Researcher: The target is a bacterial methylated-DNA--[protein]-cysteine S-methyltransferase, with this sequence: MINPLLHHHIFETIFGFAAIVFKKDNSSVKRIFLPLNSKAASEKLLQETHSSSPGHTPKILKLSSNIQAYFNGTPISLSMESIDLSKLSDLEQLVLKTVATIKYGTTQTYGQISEQIGRSRAYRFVGTTLAKNPFPLVIPCHRIVRADGSPGGFAGGTTLKERMLSMEKQNLRSGECHETIK

The starting design is a 68-residue minibinder: MEEFIKFLRKLSPDDKVTYFAAHFGSPANFGGDLDFEAYLKVADEIENEEDAEFLRDLVENYEEYLAQ

The predicted pose of the binder on its target:
């Protein structure tokens, strides 16, 4: 059954086809999907998960354009303005909001996040919350790594996580993250 | 579930992980009967051990949470 309130926007990045699921009336973002190499796989995933129709708004096109720029190596911060965390528990929201403050080109460990949320040694809970993150990229769960420096798991796969971290480190040397474009 | 497994097997290694994680966390699966054993079998088929462990942990942590 098609949900008449939900729309999706599939768009190409240099890492594959990403997608945004949103409500067209207010541009509220419901889900962000990490890139898949196959556009057909992205279409099938959307059909199976959200019963949405193709669409866009100016706000969603701006978000997708910023995600494209991010994957092209632009050190840009993605706005949390359109996302809603209210369906998550208070502790899950605290984890995701804490992770959202991690700057482009930097990382923190699962242990550091658990300490910042006041739950030292909650490594498993932090990991589980990040694995279920509905808004990757906007909430940069890829910037959380293991204490030994190894990347750890990622909903887009370890290969993509390593590429994203490497890309960010390289492009931080080229310039600083900023919003101003003239 | 057998259709999901057949489709996953056709995907590239990187796409398998991304699709699995996105599909498992789908709102359509929450509130219904999730087949945790089937998801865990698919996770065991993932060749990259870090990715396989991630997917197993995703499924097992959610199953444990529901059991409490």
């Amino acid at each position: 059954m098609i949900n008449p309130l939900l729309h999706h926007h599939i768009f190409e990045t240099i890492f594959g086809f990403a997608a945004i699921v949103f409500k067209k009336d207010n541009s509220s973002v419901k889900r962000i999907f990490l890139p898949l190499n196959s556009k057909a796989a992205s279409e099938k995933l959307l059909q199976e998960t959200h019963s949405s129709s193709p669409g866009h708004t100016p706000k969603i096109l701006k978000l997708s354009s910023n995600i494209q720029a991010y994957f092209n190596g632009t050190p840009i911060s993605l706005s949390m303005e359109s996302i809603d965390l209210s369906k998550l528990s208070d502790l899950e929201q605290l984890v995701l909001k804490t992770v959202a403050t991690i700057k482009y080109g930097t990382t923190q460990t699962y242990g550091q996040i658990s300490e910042q949320i006041g739950r030292s040694r909650a490594y498993r809970f932090v990991g589980t919350t990040l694995a279920k993150n509905p808004f990757p990229l906007v909430i940069p769960c890829h910037r959380i790594v293991r204490a030994d420096g190894s990347p750890g798991g990622f909903a887009g796969g370890t290969t993509l996580k390593e590429r994203m971290l490497s890309m960010e480190k390289q492009n931080l040397r080229s310039g600083e993250c900023h919003e101003t474009i003239k | 579930m057998e259709e999901f497994i057949k489709f996953l097997r056709k995907l590239s290694p990187d796409d398998k992980v991304t699709y699995f994680a996105a599909h498992f966390g789908s709102p359509a699966n929450f509130g219904g009967d999730l087949d945790f054993e089937a998801y865990l079998k698919v996770a065991d088929e993932i060749e990259n051990e870090e990715d396989a462990e991630f997917l197993r942990d995703l499924v097992e942590n959610y199953e444990e949470y529901l059991a409490q």

Where do they meet?

Modeller: The structures and binding effects discussed here are computed predictions, not laboratory measurements. The binder's second helix lies against the target's hydrophobic F33, L34, L36 and L45, and also reaches a glycine-rich target loop spanning G152 to G157. The fourth helix meets that same loop, along with the target's R124, T128, A131, R146 and T158.

Researcher: What does S26L do in the binder's second helix?

Modeller: S26 rests against the target's T49 and hydrogen-bonds to its backbone. With leucine, predicted affinity is far lower. The variant has no reliable placement on the target, so its contacts are unknown. A bulky, nonpolar side chain may fit poorly where a small polar one sits.

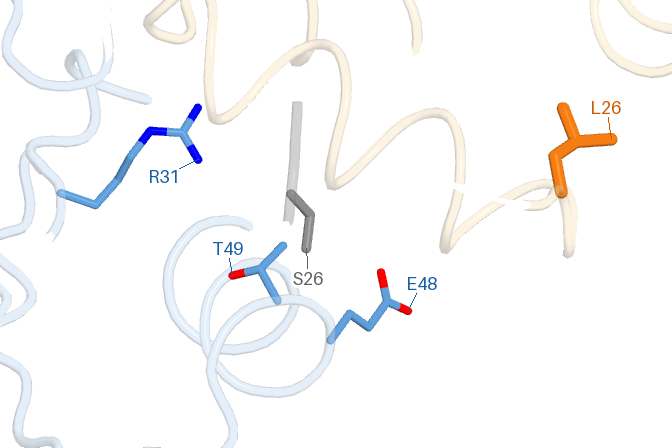
S26L overlaid on the earlier pose, with the old side chain gray, the new one orange, and target residues R31, E48 and T49 blue. Throughout, dashed lines are the polar contacts of just the one model drawn; the description keeps to bonds found in a majority of the models.

Researcher: And D51H, in the fourth helix?

Modeller: D51 touches the target's G157 and hydrogen-bonds to both the backbone and side chain of T158. The predicted effect is strongly negative, and the binding arrangement becomes uncertain. Histidine probably cannot reproduce the way a compact carboxylate accepts those bonds.

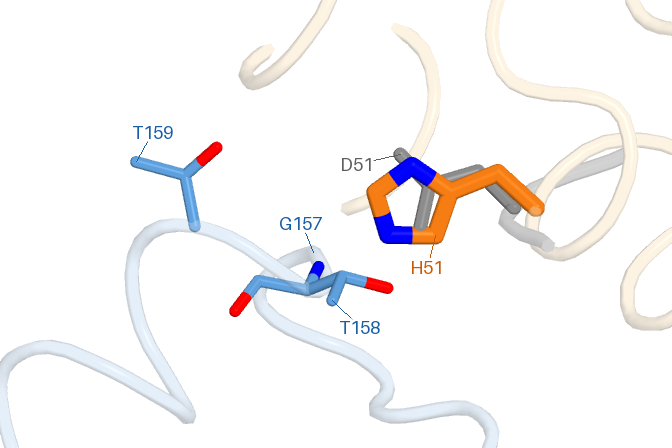
D51H with target residues G157, T158 and T159.

Researcher: What about N61E, farther along that helix?

Modeller: N61 hydrogen-bonds to the target's R124 and T128 and lies against T128. Predicted affinity is essentially unchanged, so the change is not kept. Glutamate still touches T128, but both bonds disappear, as does the contact between binder L58 and target A131. Those bonds seem to contribute little.

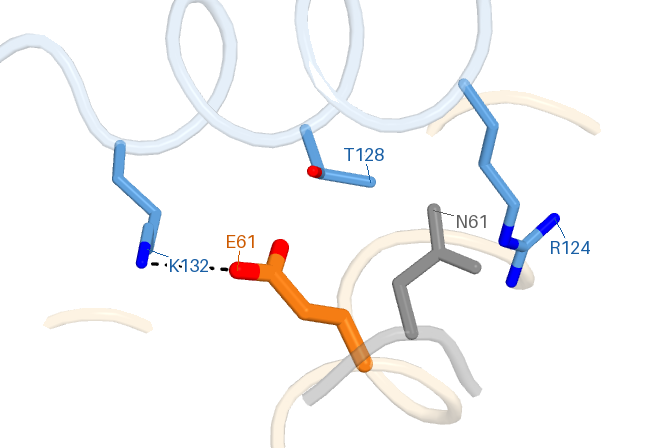
N61E with target residues R124, T128 and K132.

Researcher: How does D51L compare with the starting design?

Modeller: It replaces the same aspartate beside the target's G157 and T158. Predicted affinity is much lower, with no dependable model of the complex. Leucine is close to aspartate in size, but its side chain cannot hydrogen-bond, which suggests that filling the space is not enough.

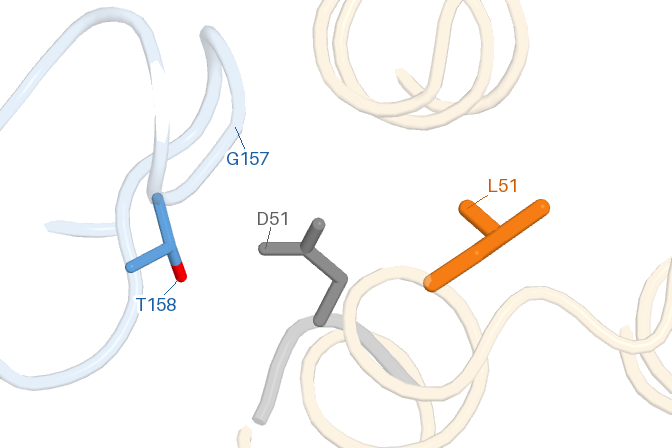
D51L superimposed on the earlier pose, with target residues G157 and T158.

Researcher: Suppose F7S and D51Q come together.

Modeller: F7, in the first helix, leans on the target's A41 and K44, while D51 bonds to its T158. The predicted effect is negative. S7 hydrogen-bonds to the target's E48, and Q51 finds no lasting partner. Binder H23, S26 and E50 also lose hydrogen bonds to target E48, T49 and G153, respectively. Glutamine may be too long to replace aspartate, but the two changes cannot be judged separately.

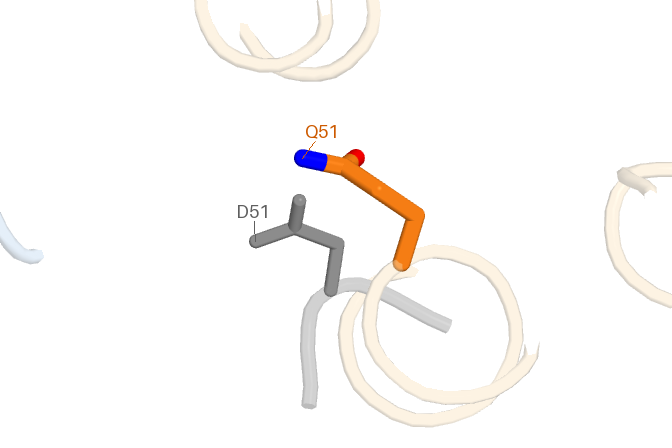
D51Q with the old binder overlaid on the new pose and no target residue near enough to draw.

Researcher: What happens when S26N accompanies N61E?

Modeller: The original serine bonds to the target's T49, and the asparagine to its R124 and T128. Predicted affinity is lower. N26 touches T49 without the backbone bond, E61 touches and bonds to T128, and binder L58 leaves target A131. Since N61E alone is about neutral, S26N is the likelier cause, perhaps because even a polar side chain must be small here.

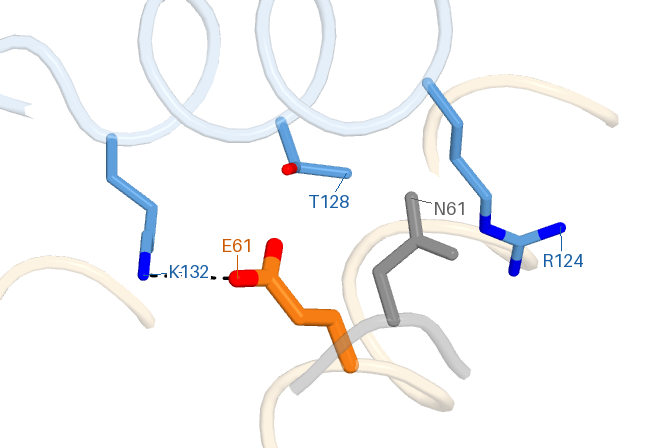
N61E in the paired variant, with target residues R124, T128 and K132.

Researcher: What about Y19R in the second helix?

Modeller: Y19 nestles among the target's L36, A41 and L45 and hydrogen-bonds to E48. This change has a large negative predicted effect, and the binder cannot be placed with confidence. Arginine could in principle pair with E48, but it likely substitutes poorly for an aromatic ring on that hydrophobic patch.

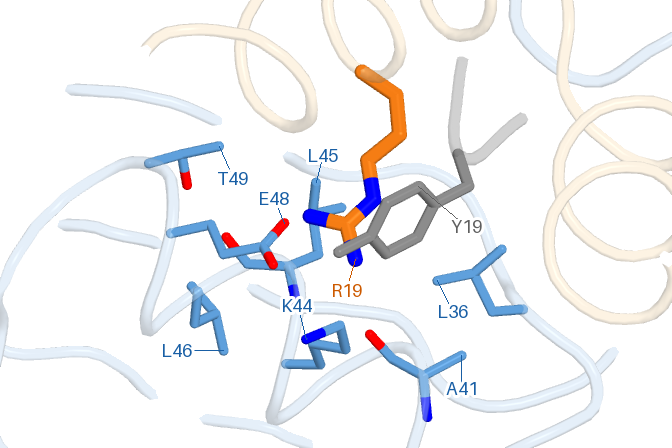
Y19R overlaid on the earlier pose, with target residues including L36, A41, L45 and E48.

Researcher: And nearby V17Q?

Modeller: V17 sits against the target's G157. Glutamine gives far lower predicted affinity and no trustworthy pose. Glycine allows a close approach to the backbone, which may suit compact, nonpolar valine better than a long polar side chain.

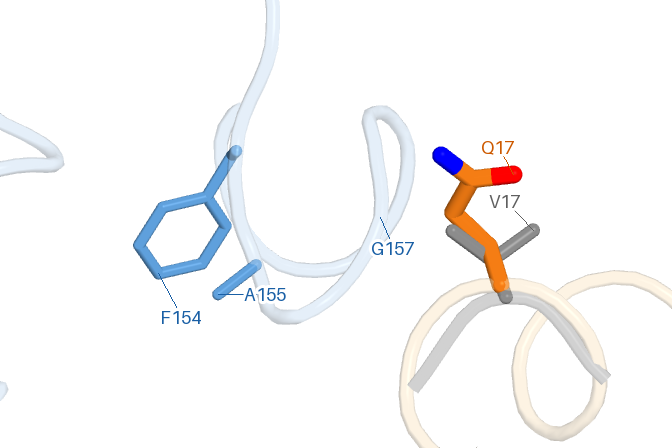
V17Q with target residues F154, A155 and G157.

Researcher: How does H23Y with E63K fare?

Modeller: H23, in the second helix, touches the target's L45 and E48 and hydrogen-bonds to E48. E63, in the fourth, has no persistent target contact. Predicted affinity is higher, making this the best design so far. Y23 rests on E48, while K63 remains free of the target. Binder N48 gains a hydrogen bond to target T158, although binder Y19 and S26 lose theirs to target E48 and T49. The larger ring may pack better, or the charge reversal may act indirectly, but neither change is isolated.

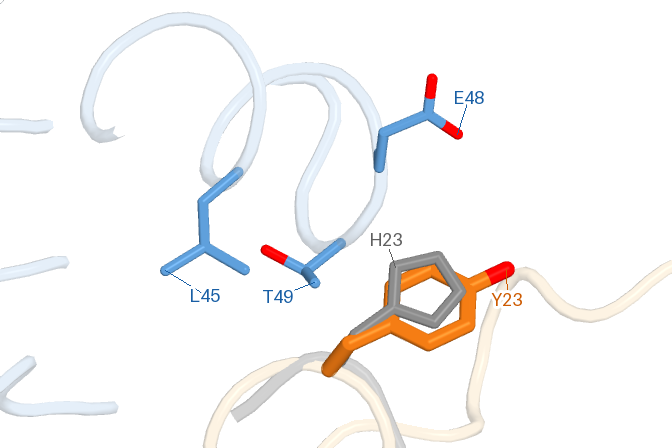
H23Y with target residues L45, E48 and T49.

Researcher: With both carried forward, what does P27Q do?

Modeller: P27, in the second helix, makes no consistent contact with the target. The predicted effect is positive, and the change is kept. Q27 only grazes the target's E48. Binder E3 gains a salt bridge to target K44, while binder Y19, N48 and E50 each lose a hydrogen bond. These contacts do not clearly explain the gain, though a flexible polar residue in place of proline may let the helix settle.

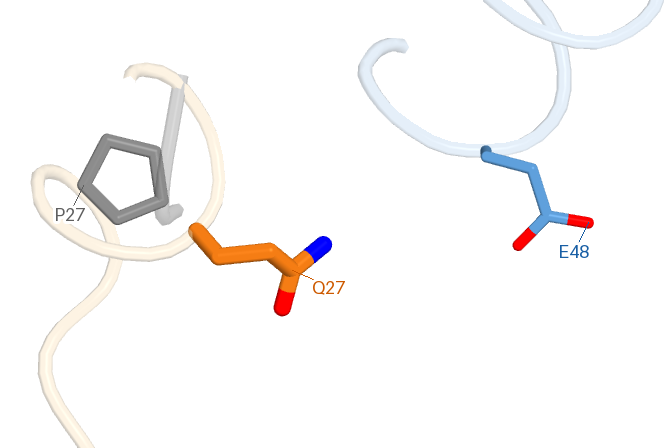
P27Q with target residue E48.

Researcher: What if F7E is added to that design?

Modeller: The phenylalanine still lies against the target's A41 and K44. Predicted affinity is higher, so this becomes the best design so far. E7 keeps only the K44 contact. Binder A22 gains a backbone hydrogen bond to target R31, and binder Y23 and A28 now reach target T49 and K132, while binder N61 loses its bond to target T128. An acidic residue may suit the neighboring lysine, although it forms no modelled salt bridge.

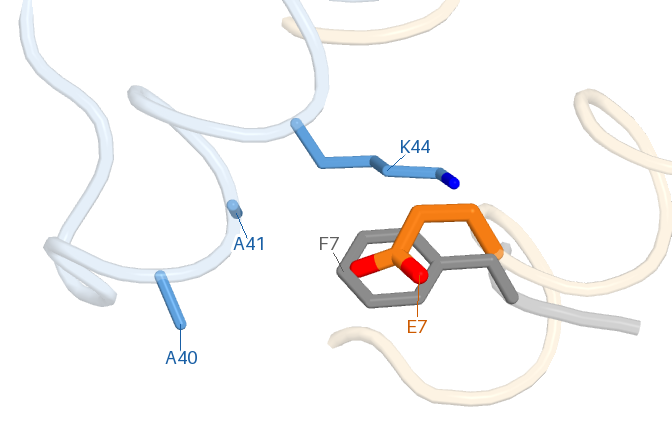
F7E with target residues A40, A41 and K44.

Researcher: From there, what does F30D do?

Modeller: The binder's F30, in the second helix, leans against the target's K87. The predicted effect is negative. D30 merely brushes the target's T49, binder A22 loses its bond to target R31, and binder A28 and N29 lose contacts with target K132. The ring probably steadies this stretch by lying along K87's hydrocarbon chain, which short aspartate cannot match.

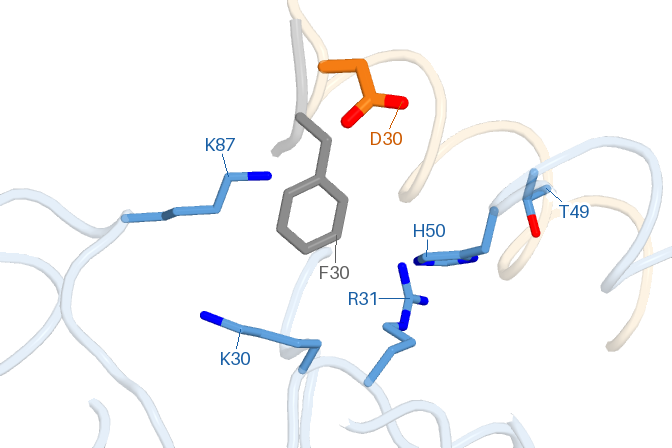
F30D with target residues K30, R31, T49, H50 and K87.

Researcher: And G25E together with Y65L?

Modeller: G25, in the second helix, lightly touches the target's R31, and Y65, in the fourth, rests on its F125. The pair has lower predicted affinity. E25 forms a salt bridge with R31 and meets target K132, which L65 only skims. Binder T18, A22 and Y23 lose contacts with target G156, R31 and T49, respectively. Crowding at position 25, lost aromatic packing at 65, or both could outweigh the new bridge.

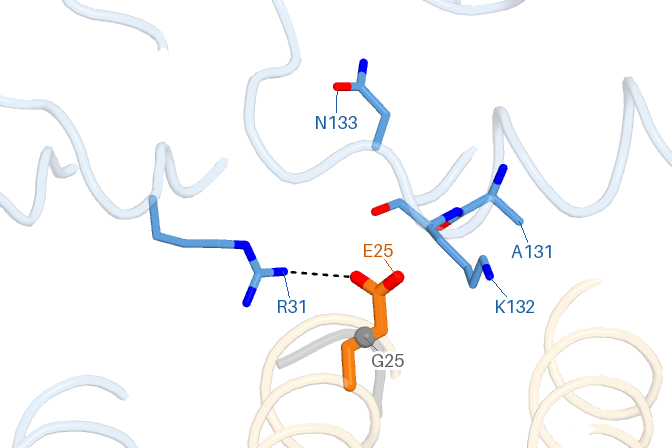
G25E with target residues R31, A131, K132 and N133.

Researcher: What about reversing a charge in the first helix with E3R?

Modeller: E3 forms a salt bridge with the target's K44. The predicted effect is roughly neutral, and glutamate stays. R3 lies against the target's E48 and pairs with it instead, so one salt bridge apparently compensates for the other.

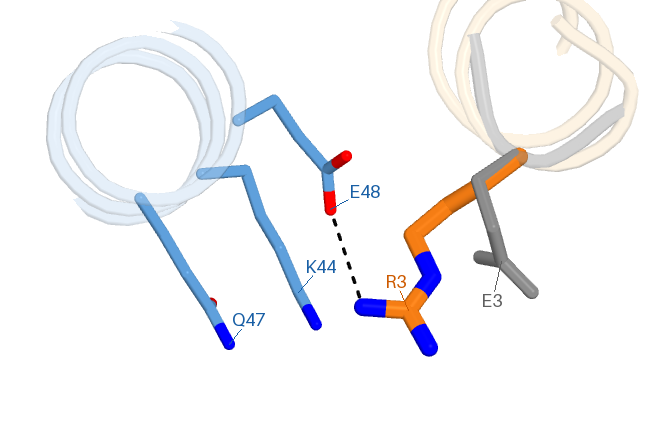
E3R with target residues K44, Q47 and E48.

Researcher: How does Q27I fare?

Modeller: Q27 makes glancing contact with the target's E48 and T49. With isoleucine, predicted affinity is lower. I27 just grazes T49. Binder A28 and N29 lose contacts with target K132, and binder F30 leaves target K87, although binder N61 regains its bond to target T128. Isoleucine branches near the backbone and, like proline, may restrict how the following residues sit.

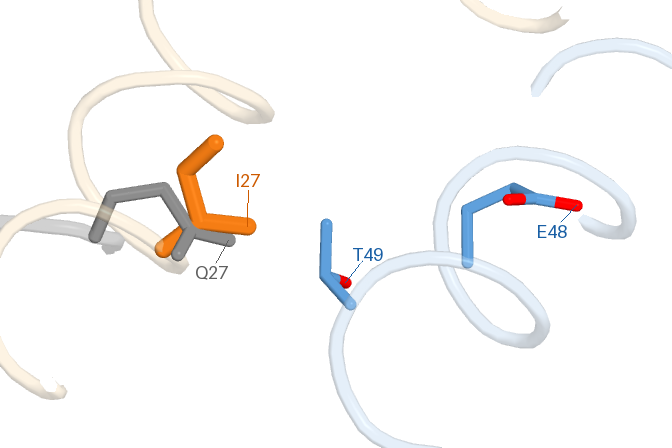
Q27I with target residues E48 and T49.

Researcher: Which design is best overall?

Modeller: The one carrying F7E, H23Y, P27Q and E63K. Its predicted affinity is far higher than the starting design's, and its interface is modelled with confidence. Its sequence is: MEEFIKELRKLSPDDKVTYFAAYFGSQANFGGDLDFEAYLKVADEIENEEDAEFLRDLVENYKEYLAQ

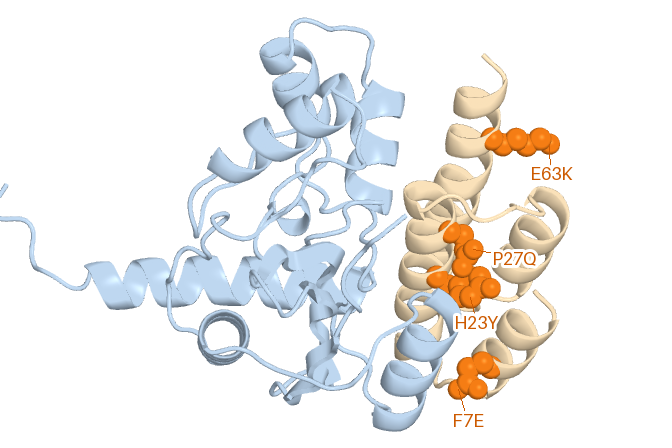
The final complex, with the target pale blue, the binder pale orange, and side chains that differ from the start as orange spheres.

Researcher: What does this target want from a binder?

Modeller: The predictions favor an aromatic Y19 on the target's L36, A41 and L45, compact V17 against its G157, D51 bonding to its T158, and small, polar S26 beside its T49. Binder D15, T18, A22, E50 and F54 also form much of the modelled interface, though no variant tests them.

Around that core, the predictions favor glutamate at binder position 7, glutamine at 27 and phenylalanine at 30. Support for Y23, K63, G25 and Y65 comes only from paired changes, while position 3 accepts either charge. They argue against enlarging S26, replacing D51, putting long polar side chains at 17 or 19, or using proline or isoleucine at 27.